A glutamate on a helix of the target, a SufE family protein from Proteiniphilum sp., sits amid the site where this nanobody's CDR1 and CDR2 loops meet. All structures and outcomes here come from prediction, with no affinity ever measured.

Target: MTLKDYQDLFVDEFALFDQWSDKYNLLIEYADSSPRRLTQDLLRHRISNCLSRTYFRAENIDGMISIEGWSNSSIMHGLIVYIKKMFHNIPVQDLREVPIDFHVRSGLVDHVTPFRKAAILEIIERINVLLENKT

Starting nanobody: EVQLQESGGGLVQAGGSLRLSCAASGSISSIFSMGWYRQAPGKQREVVAVIFGKGLIYYVDSVKGRFTISRDNAKNTVYLQMNSLKPEDTAVYYCNVRDFRGLLRSEWGKGTLVTVSS

Modelled complex:
Amino acid sequence: MTLKDYQDLFVDEFALFDQWSDKYNLLIEYADSSPRRLTQDLLRHRISNCLSRTYFRAENIDGMISIEGWSNSSIMHGLIVYIKKMFHNIPVQDLREVPIDFHVRSGLVDHVTPFRKAAILEIIERINVLLENKT
Amino acid sequence: EVQLQESGGGLVQAGGSLRLSCAASGSISSIFSMGWYRQAPGKQREVVAVIFGKGLIYYVDSVKGRFTISRDNAKNTVYLQMNSLKPEDTAVYYCNVRDFRGLLRSEWGKGTLVTVSS
């Protein structure tokens, strides 16, 4: 699946449910799909505007996107888990052709608290700056 | 590879009931969701019901209160209990499985025909 396909899938699954409580339960399903691990290295990468303890790192490793993250909030952690899978085996250069917009298209950032919105936007920005890589 | 085997389709009179089963076998690492879709003649395939690992459930409005989805995680099997069947429920019913640990792959069964006569 491509980066566009993963974003479209998120939007489509989110749209199955009318109630926000069910949409949040979907994010919790994502969170529970894999073990949560918080590493010592990740502690240096805290999301600054989040009320929950949330850590996120995006890196360019040999031209490929590498993502690690963790949150004590199941909603935020579920989002991070999906993002990590979305960028699995994705070259940094693909960001030129496929903008990251699933969080807007799904309506997620329009419905969460201002603190969660700021946290989500900070996560997305940490990915987007990989394209502007300093050499 | 994941293989899906549907069963339980057939011919039933309106107001009747059927129970569909779909067993998943093969290289199953982690199943994120299991679901039922249907395709009536001349129509596009539509979602009927989806069940997730923690019990979150979706139903299309036309089957709410009549259909019940359930899963047996030990057997990797999803069921669709279809009650109060109507002629408009006539379709080929397809099982679908999503694996979340890999690449969010979607696997489809071959389908089972449900015919509801008036």

Numbering is sequential along each chain, without an antibody scheme, and the glutamate is target E29. Mutations are always in the nanobody and are made on the best design so far, the parent sequence.

## Design 1

In CDR2, L56 lies against target F17, D22, N25, L26 and E29, and Y58 against L16 and F17. Is L56I/Y58N an upgrade for binding?

No, it's predicted to be a large downgrade. No reliable pose emerges, and either mutation could be responsible.

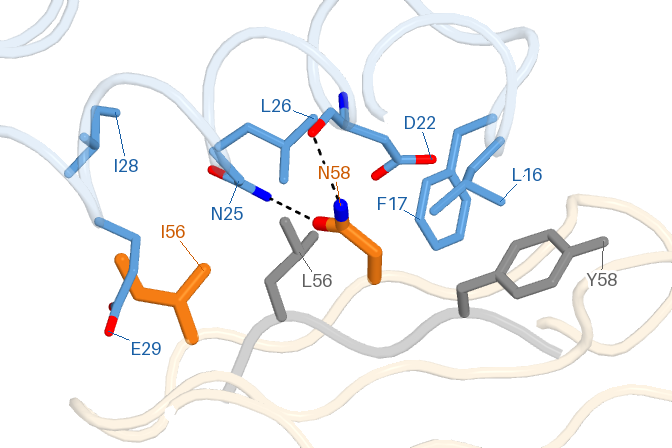
L56I/Y58N near target L16, F17 and L26, with old side chains gray, new ones orange and target residues blue. In every panel, a dashed line is a polar contact in that particular model; some don't hold up in repeat predictions, and the text doesn't count them.

## Design 2

Y58 touches target L16 and F17, while L104 in CDR3 touches Y6, L9 and Y82. Does Y58H/L104F gain or lose affinity?

It loses predicted affinity. H58 keeps its neighbors and hydrogen-bonds to the target's L16 backbone, but F104 finds no lasting contact, so the ring may fit poorly there.

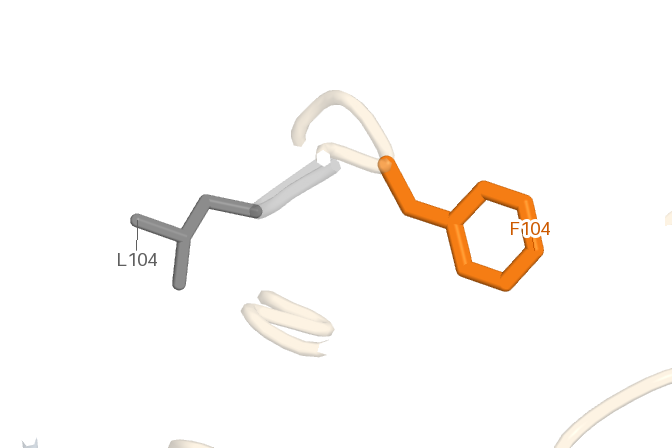
L104F, with the old binder laid onto the new pose and no target residue near enough to draw.

## Design 3

F32 in CDR1 rests on target E29 and Y30, and L56 on the patch around N25. Does F32V/L56Y affect binding?

It seems to: modelled binding weakens sharply. Without a dependable pose, shrinking one side chain cannot be separated from enlarging the other.

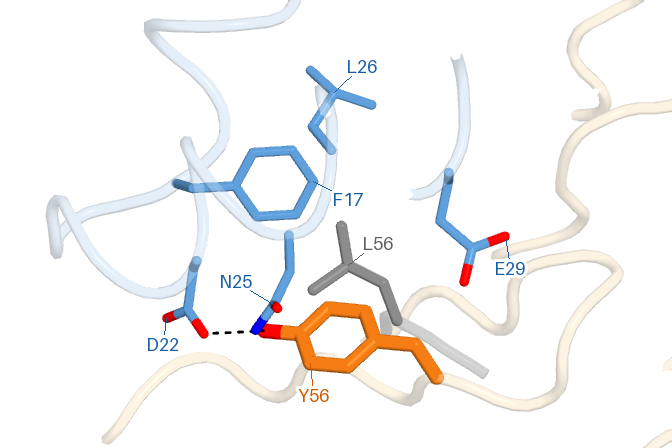
L56Y beside target F17, N25, L26 and E29.

## Design 4

Y58 covers target L16 and F17, and L103 in CDR3 meets H88. Is Y58W/L103W a gain-of-binding variant?

No, it is predicted to lose binding. The tryptophans may be too bulky, but the pose is too uncertain to tell.

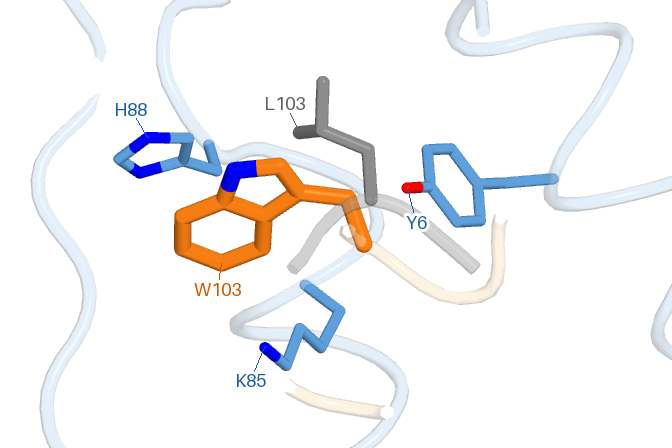
L103W near target Y6, K85 and H88.

## Design 5

In CDR2, F52 contacts target F17, L26 and E29, and the G53 backbone hydrogen-bonds to E29. Would F52L/G53Q lose grip on the target?

Yes, its grip is expected to loosen greatly. The nanobody cannot be placed with confidence, leaving the cause open.

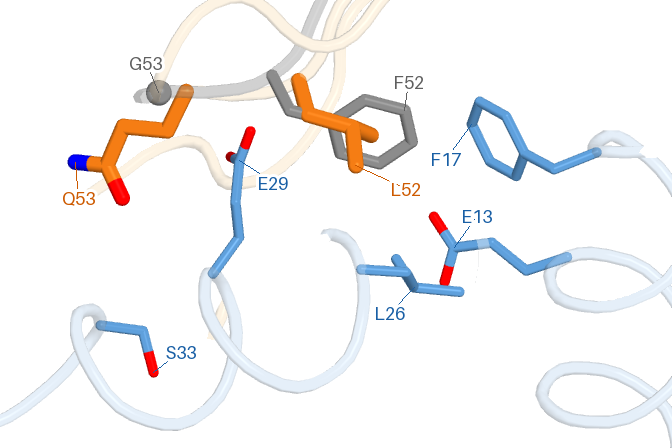
F52L/G53Q near target F17, L26 and E29.

## Design 6

Y58M alone replaces the ring lying on target L16 and F17. Is its effect on affinity positive, negative or null?

Strongly negative in the prediction, with no settled pose. Methionine is hydrophobic too, which suggests that this patch prefers a flat, rigid ring to a flexible chain.

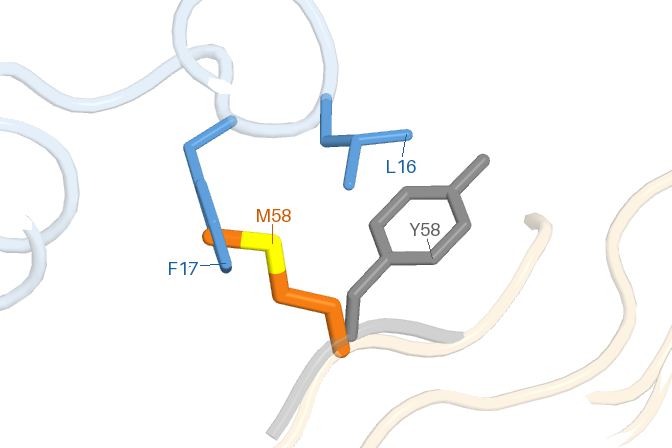
Y58M laid onto the earlier design's pose, beside target L16 and F17.

## Design 7

Y58 sits on target L16 and F17, while F100 in CDR3 reaches Y30, S33, V81, Y82 and K85. Is Y58F/F100I an upgrade?

Yes, it's a predicted upgrade and becomes the parent sequence. F58 keeps the same partners, so the hydroxyl looks dispensable. I100 retains target S33 and K85, including its backbone hydrogen bond to K85. Binder L104 picks up Y30, while F52 leaves F17. Neither mutation can be credited alone.

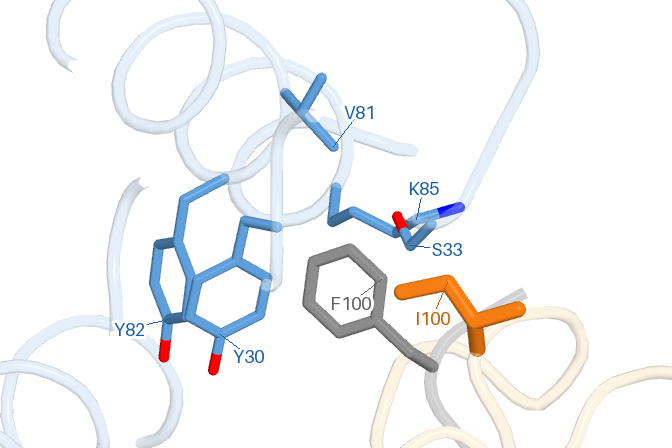
F100I among target Y30, S33, Y82 and K85.

## Design 8

F32 now touches target E29, Y30 and S33, and the G53 backbone bonds to E29. Does F32A/G53S gain or lose affinity?

It loses much of its computed affinity and has no trustworthy pose. Losing the ring's broad surface is a plausible cause, though this pair doesn't isolate it.

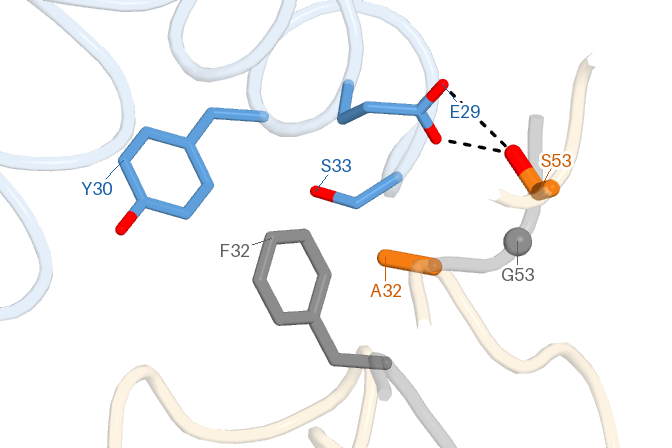
F32A/G53S near target E29, Y30 and S33.

## Design 9

L103 touches target H88 and hydrogen-bonds through its backbone to Y6. Does L103N affect binding?

It seems to: predicted binding weakens. N103 meets target M1 instead, and binder R98 and L104 both lose target L9. A polar side chain may seat the loop less well.

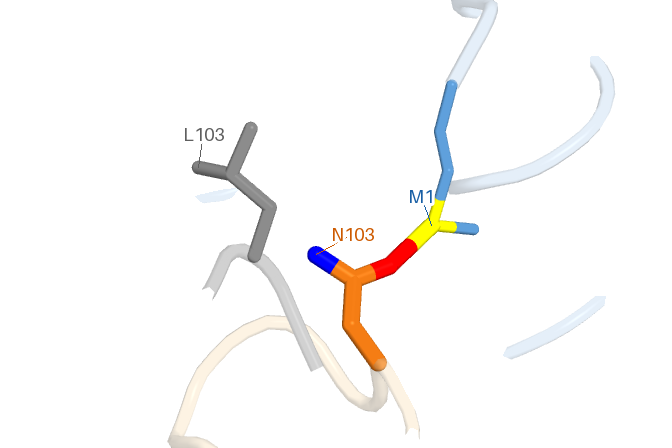
L103N and target M1, with the old binder laid onto the new pose.

## Design 10

F52 now leans on target L26 and E29. Should F52Y be considered a gain-of-binding variant?

Yes, it gains modelled binding and is carried forward. Y52 keeps those contacts, regains target F17 and hydrogen-bonds to E13. The hydroxyl probably helps by reaching the carboxylate while the ring preserves the packing.

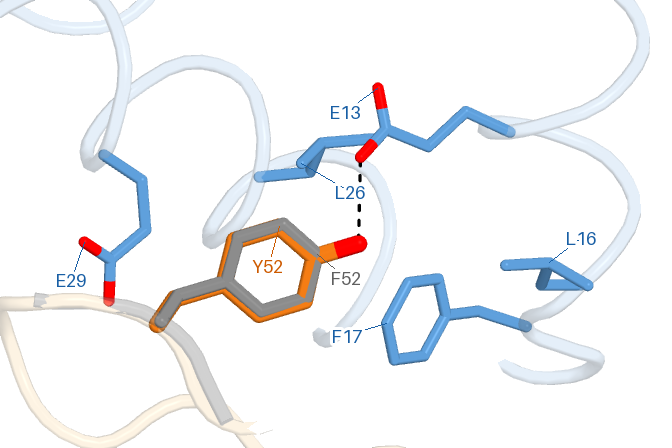
F52Y among target E13, F17, L26 and E29.

## Design 11

F32 covers target E29, Y30 and S33, and the L103 backbone bonds to Y6. Would F32G/L103M lose grip?

Yes, its predicted grip loosens greatly. G32 makes no stable contact, M103 meets target M1 and L9, and binder R98 loses its salt bridge to E13. Removing the ring may unsettle its surroundings, though methionine could contribute.

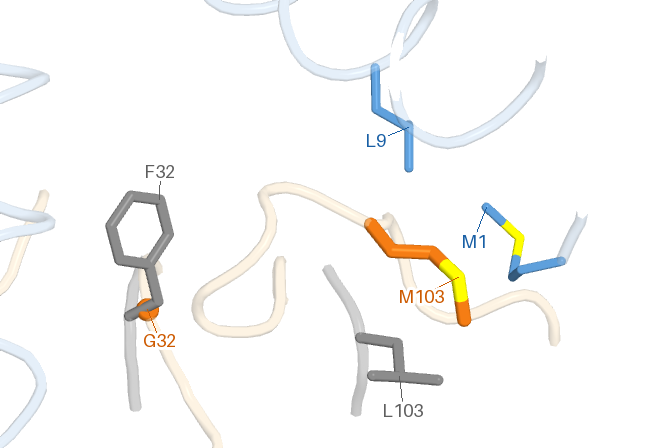
F32G/L103M with target M1 and L9, the old binder laid onto the new pose.

## Design 12

L56 nestles among target F17, D22, N25, L26 and E29. Is the effect of L56I alone positive, negative or null?

Strongly negative, as computed. I56 loses target D22 and L26, and the binder's G55 backbone loses its bond to E29. Isoleucine is the same size as leucine but branches closer to the backbone, so shape appears to matter here.

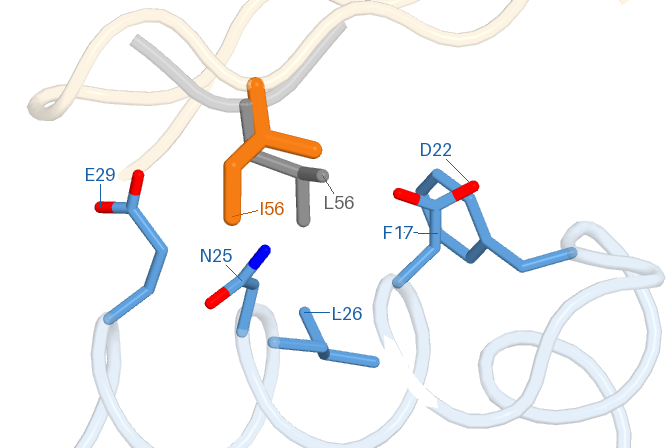
L56I beside target F17, D22, N25, L26 and E29.

## Design 13

F32H changes the ring facing target E29, Y30 and S33. Is it an upgrade over the parent sequence?

No, it's a predicted downgrade. H32 keeps E29 and Y30 but loses S33, and binder L104 leaves target Y82 and K85. A smaller, more polar ring seems only a partial substitute.

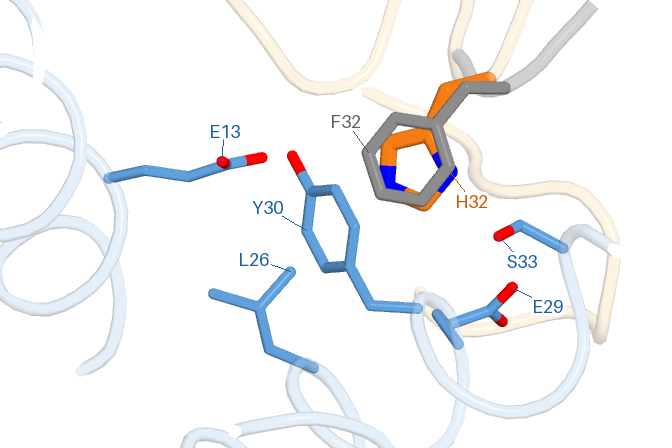
F32H near target E29, Y30 and S33.

## Design 14

G53 bonds to target E29 through its backbone, while G102 in CDR3 has no consistent partner. Does G53S/G102N gain or lose affinity?

It gains predicted affinity and becomes the parent sequence. S53 adds a side-chain hydrogen bond to E29, N102 only grazes target Y6, and binder L103 settles against Y6 and Y82. The new bond is an appealing explanation, but the mutations are not separated. In hindsight, F32A looks the likelier problem in design 8.

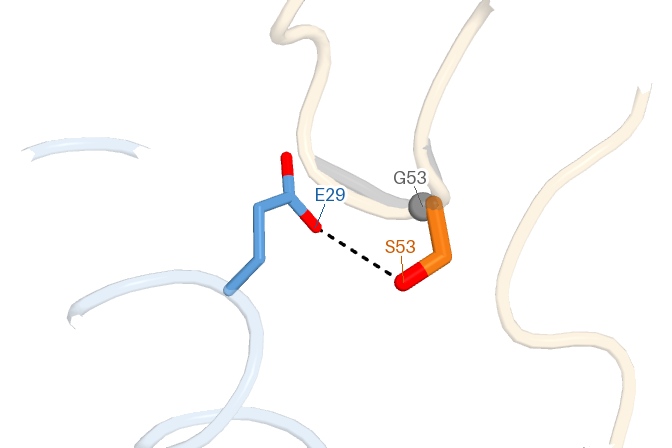
G53S beside target E29.

## Design 15

Y52 bonds to target E13 and touches F17, L26 and E29, while L103 lies against Y6, Y30 and Y82. Does Y52R/L103F affect binding?

It seems to: computed binding weakens severely, and the pose shifts. F103 contacts target Y30, V81, Y82 and K85, but R52 keeps only F17, and S53 loses its bonds to E29. Nearby glutamates apparently do not guarantee arginine a salt bridge, though either mutation could drive the shift.

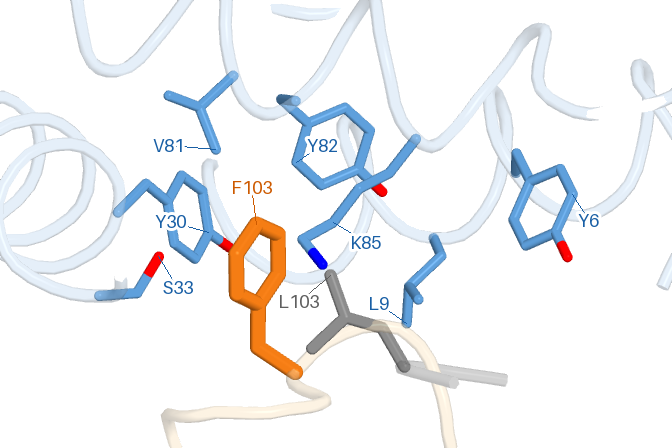
L103F among target Y6, Y30, Y82 and K85.

## Design 16

L56 fills the patch around target N25 and L26, and F58 covers L16 and F17. Is L56K/F58Y a gain-of-binding variant?

No, predicted binding falls steeply, with no convincing pose. Earlier parent sequences tolerate Y58, so suspicion falls on placing a charged lysine in leucine's close-fitting site.

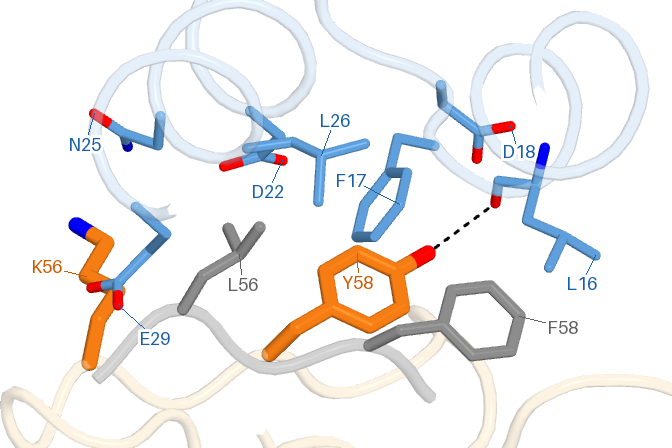
L56K/F58Y near target L16, F17, D22 and L26.

## Design 17

Y52 spans target E13, F17, L26 and E29, and I100 touches S33 and K85. Would Y52P/I100V lose grip?

Yes, its grip is expected to loosen greatly, and its placement is uncertain. Proline removes both ring and hydroxyl and may distort CDR2, although valine's share is unknown.

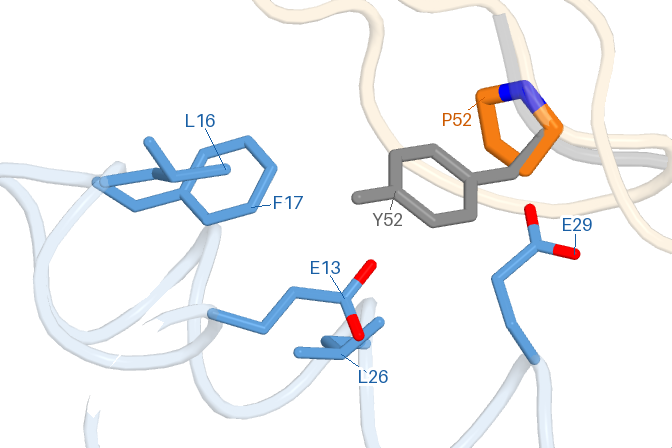
Y52P laid onto the earlier design's pose, near target E13, F17, L26 and E29.

## What the target wants

The best overall is design 14, which carries F52Y/G53S/Y58F/F100I/G102N. Its interface is modelled with confidence, and it is predicted to bind far better than the starting nanobody.

Final nanobody: EVQLQESGGGLVQAGGSLRLSCAASGSISSIFSMGWYRQAPGKQREVVAVIYSKGLIFYVDSVKGRFTISRDNAKNTVYLQMNSLKPEDTAVYYCNVRDIRNLLRSEWGKGTLVTVSS

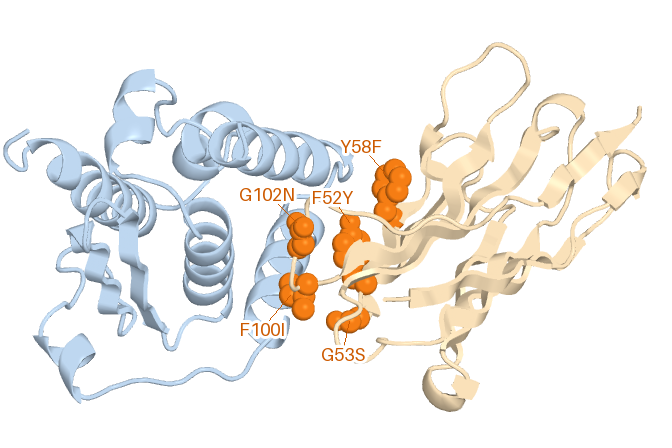
The final complex, with the target pale blue, the binder pale orange and side chains that differ from the start as orange spheres.

The predictions favor a CDR2 that surrounds target E29 with hydrogen bonds, from the backbone of residues 53 to 56 and from the S53 hydroxyl. Around these they favor closely fitted side chains: phenylalanine at 32 against target E29 and Y30, leucine at 56 against F17 and L26, and a phenyl ring at 58 over L16 and F17. Tyrosine at 52 combines packing with a hydrogen bond to target E13, which also forms a salt bridge with binder R98.

In CDR3, the favored design uses aliphatic residues, with I100 on target S33 and K85, L103 among Y6, Y30 and Y82, and L104 near Y6 and L9.

Single mutations argue against isoleucine at 56, methionine at 58, histidine at 32 and asparagine at 103. Paired mutations suggest, less firmly, avoiding ring loss at 32 or 52, charge or bulk at 56, and large aromatics at 103 or 104. On this surface, the predictions favor adding polar contacts while preserving the shapes that already fit.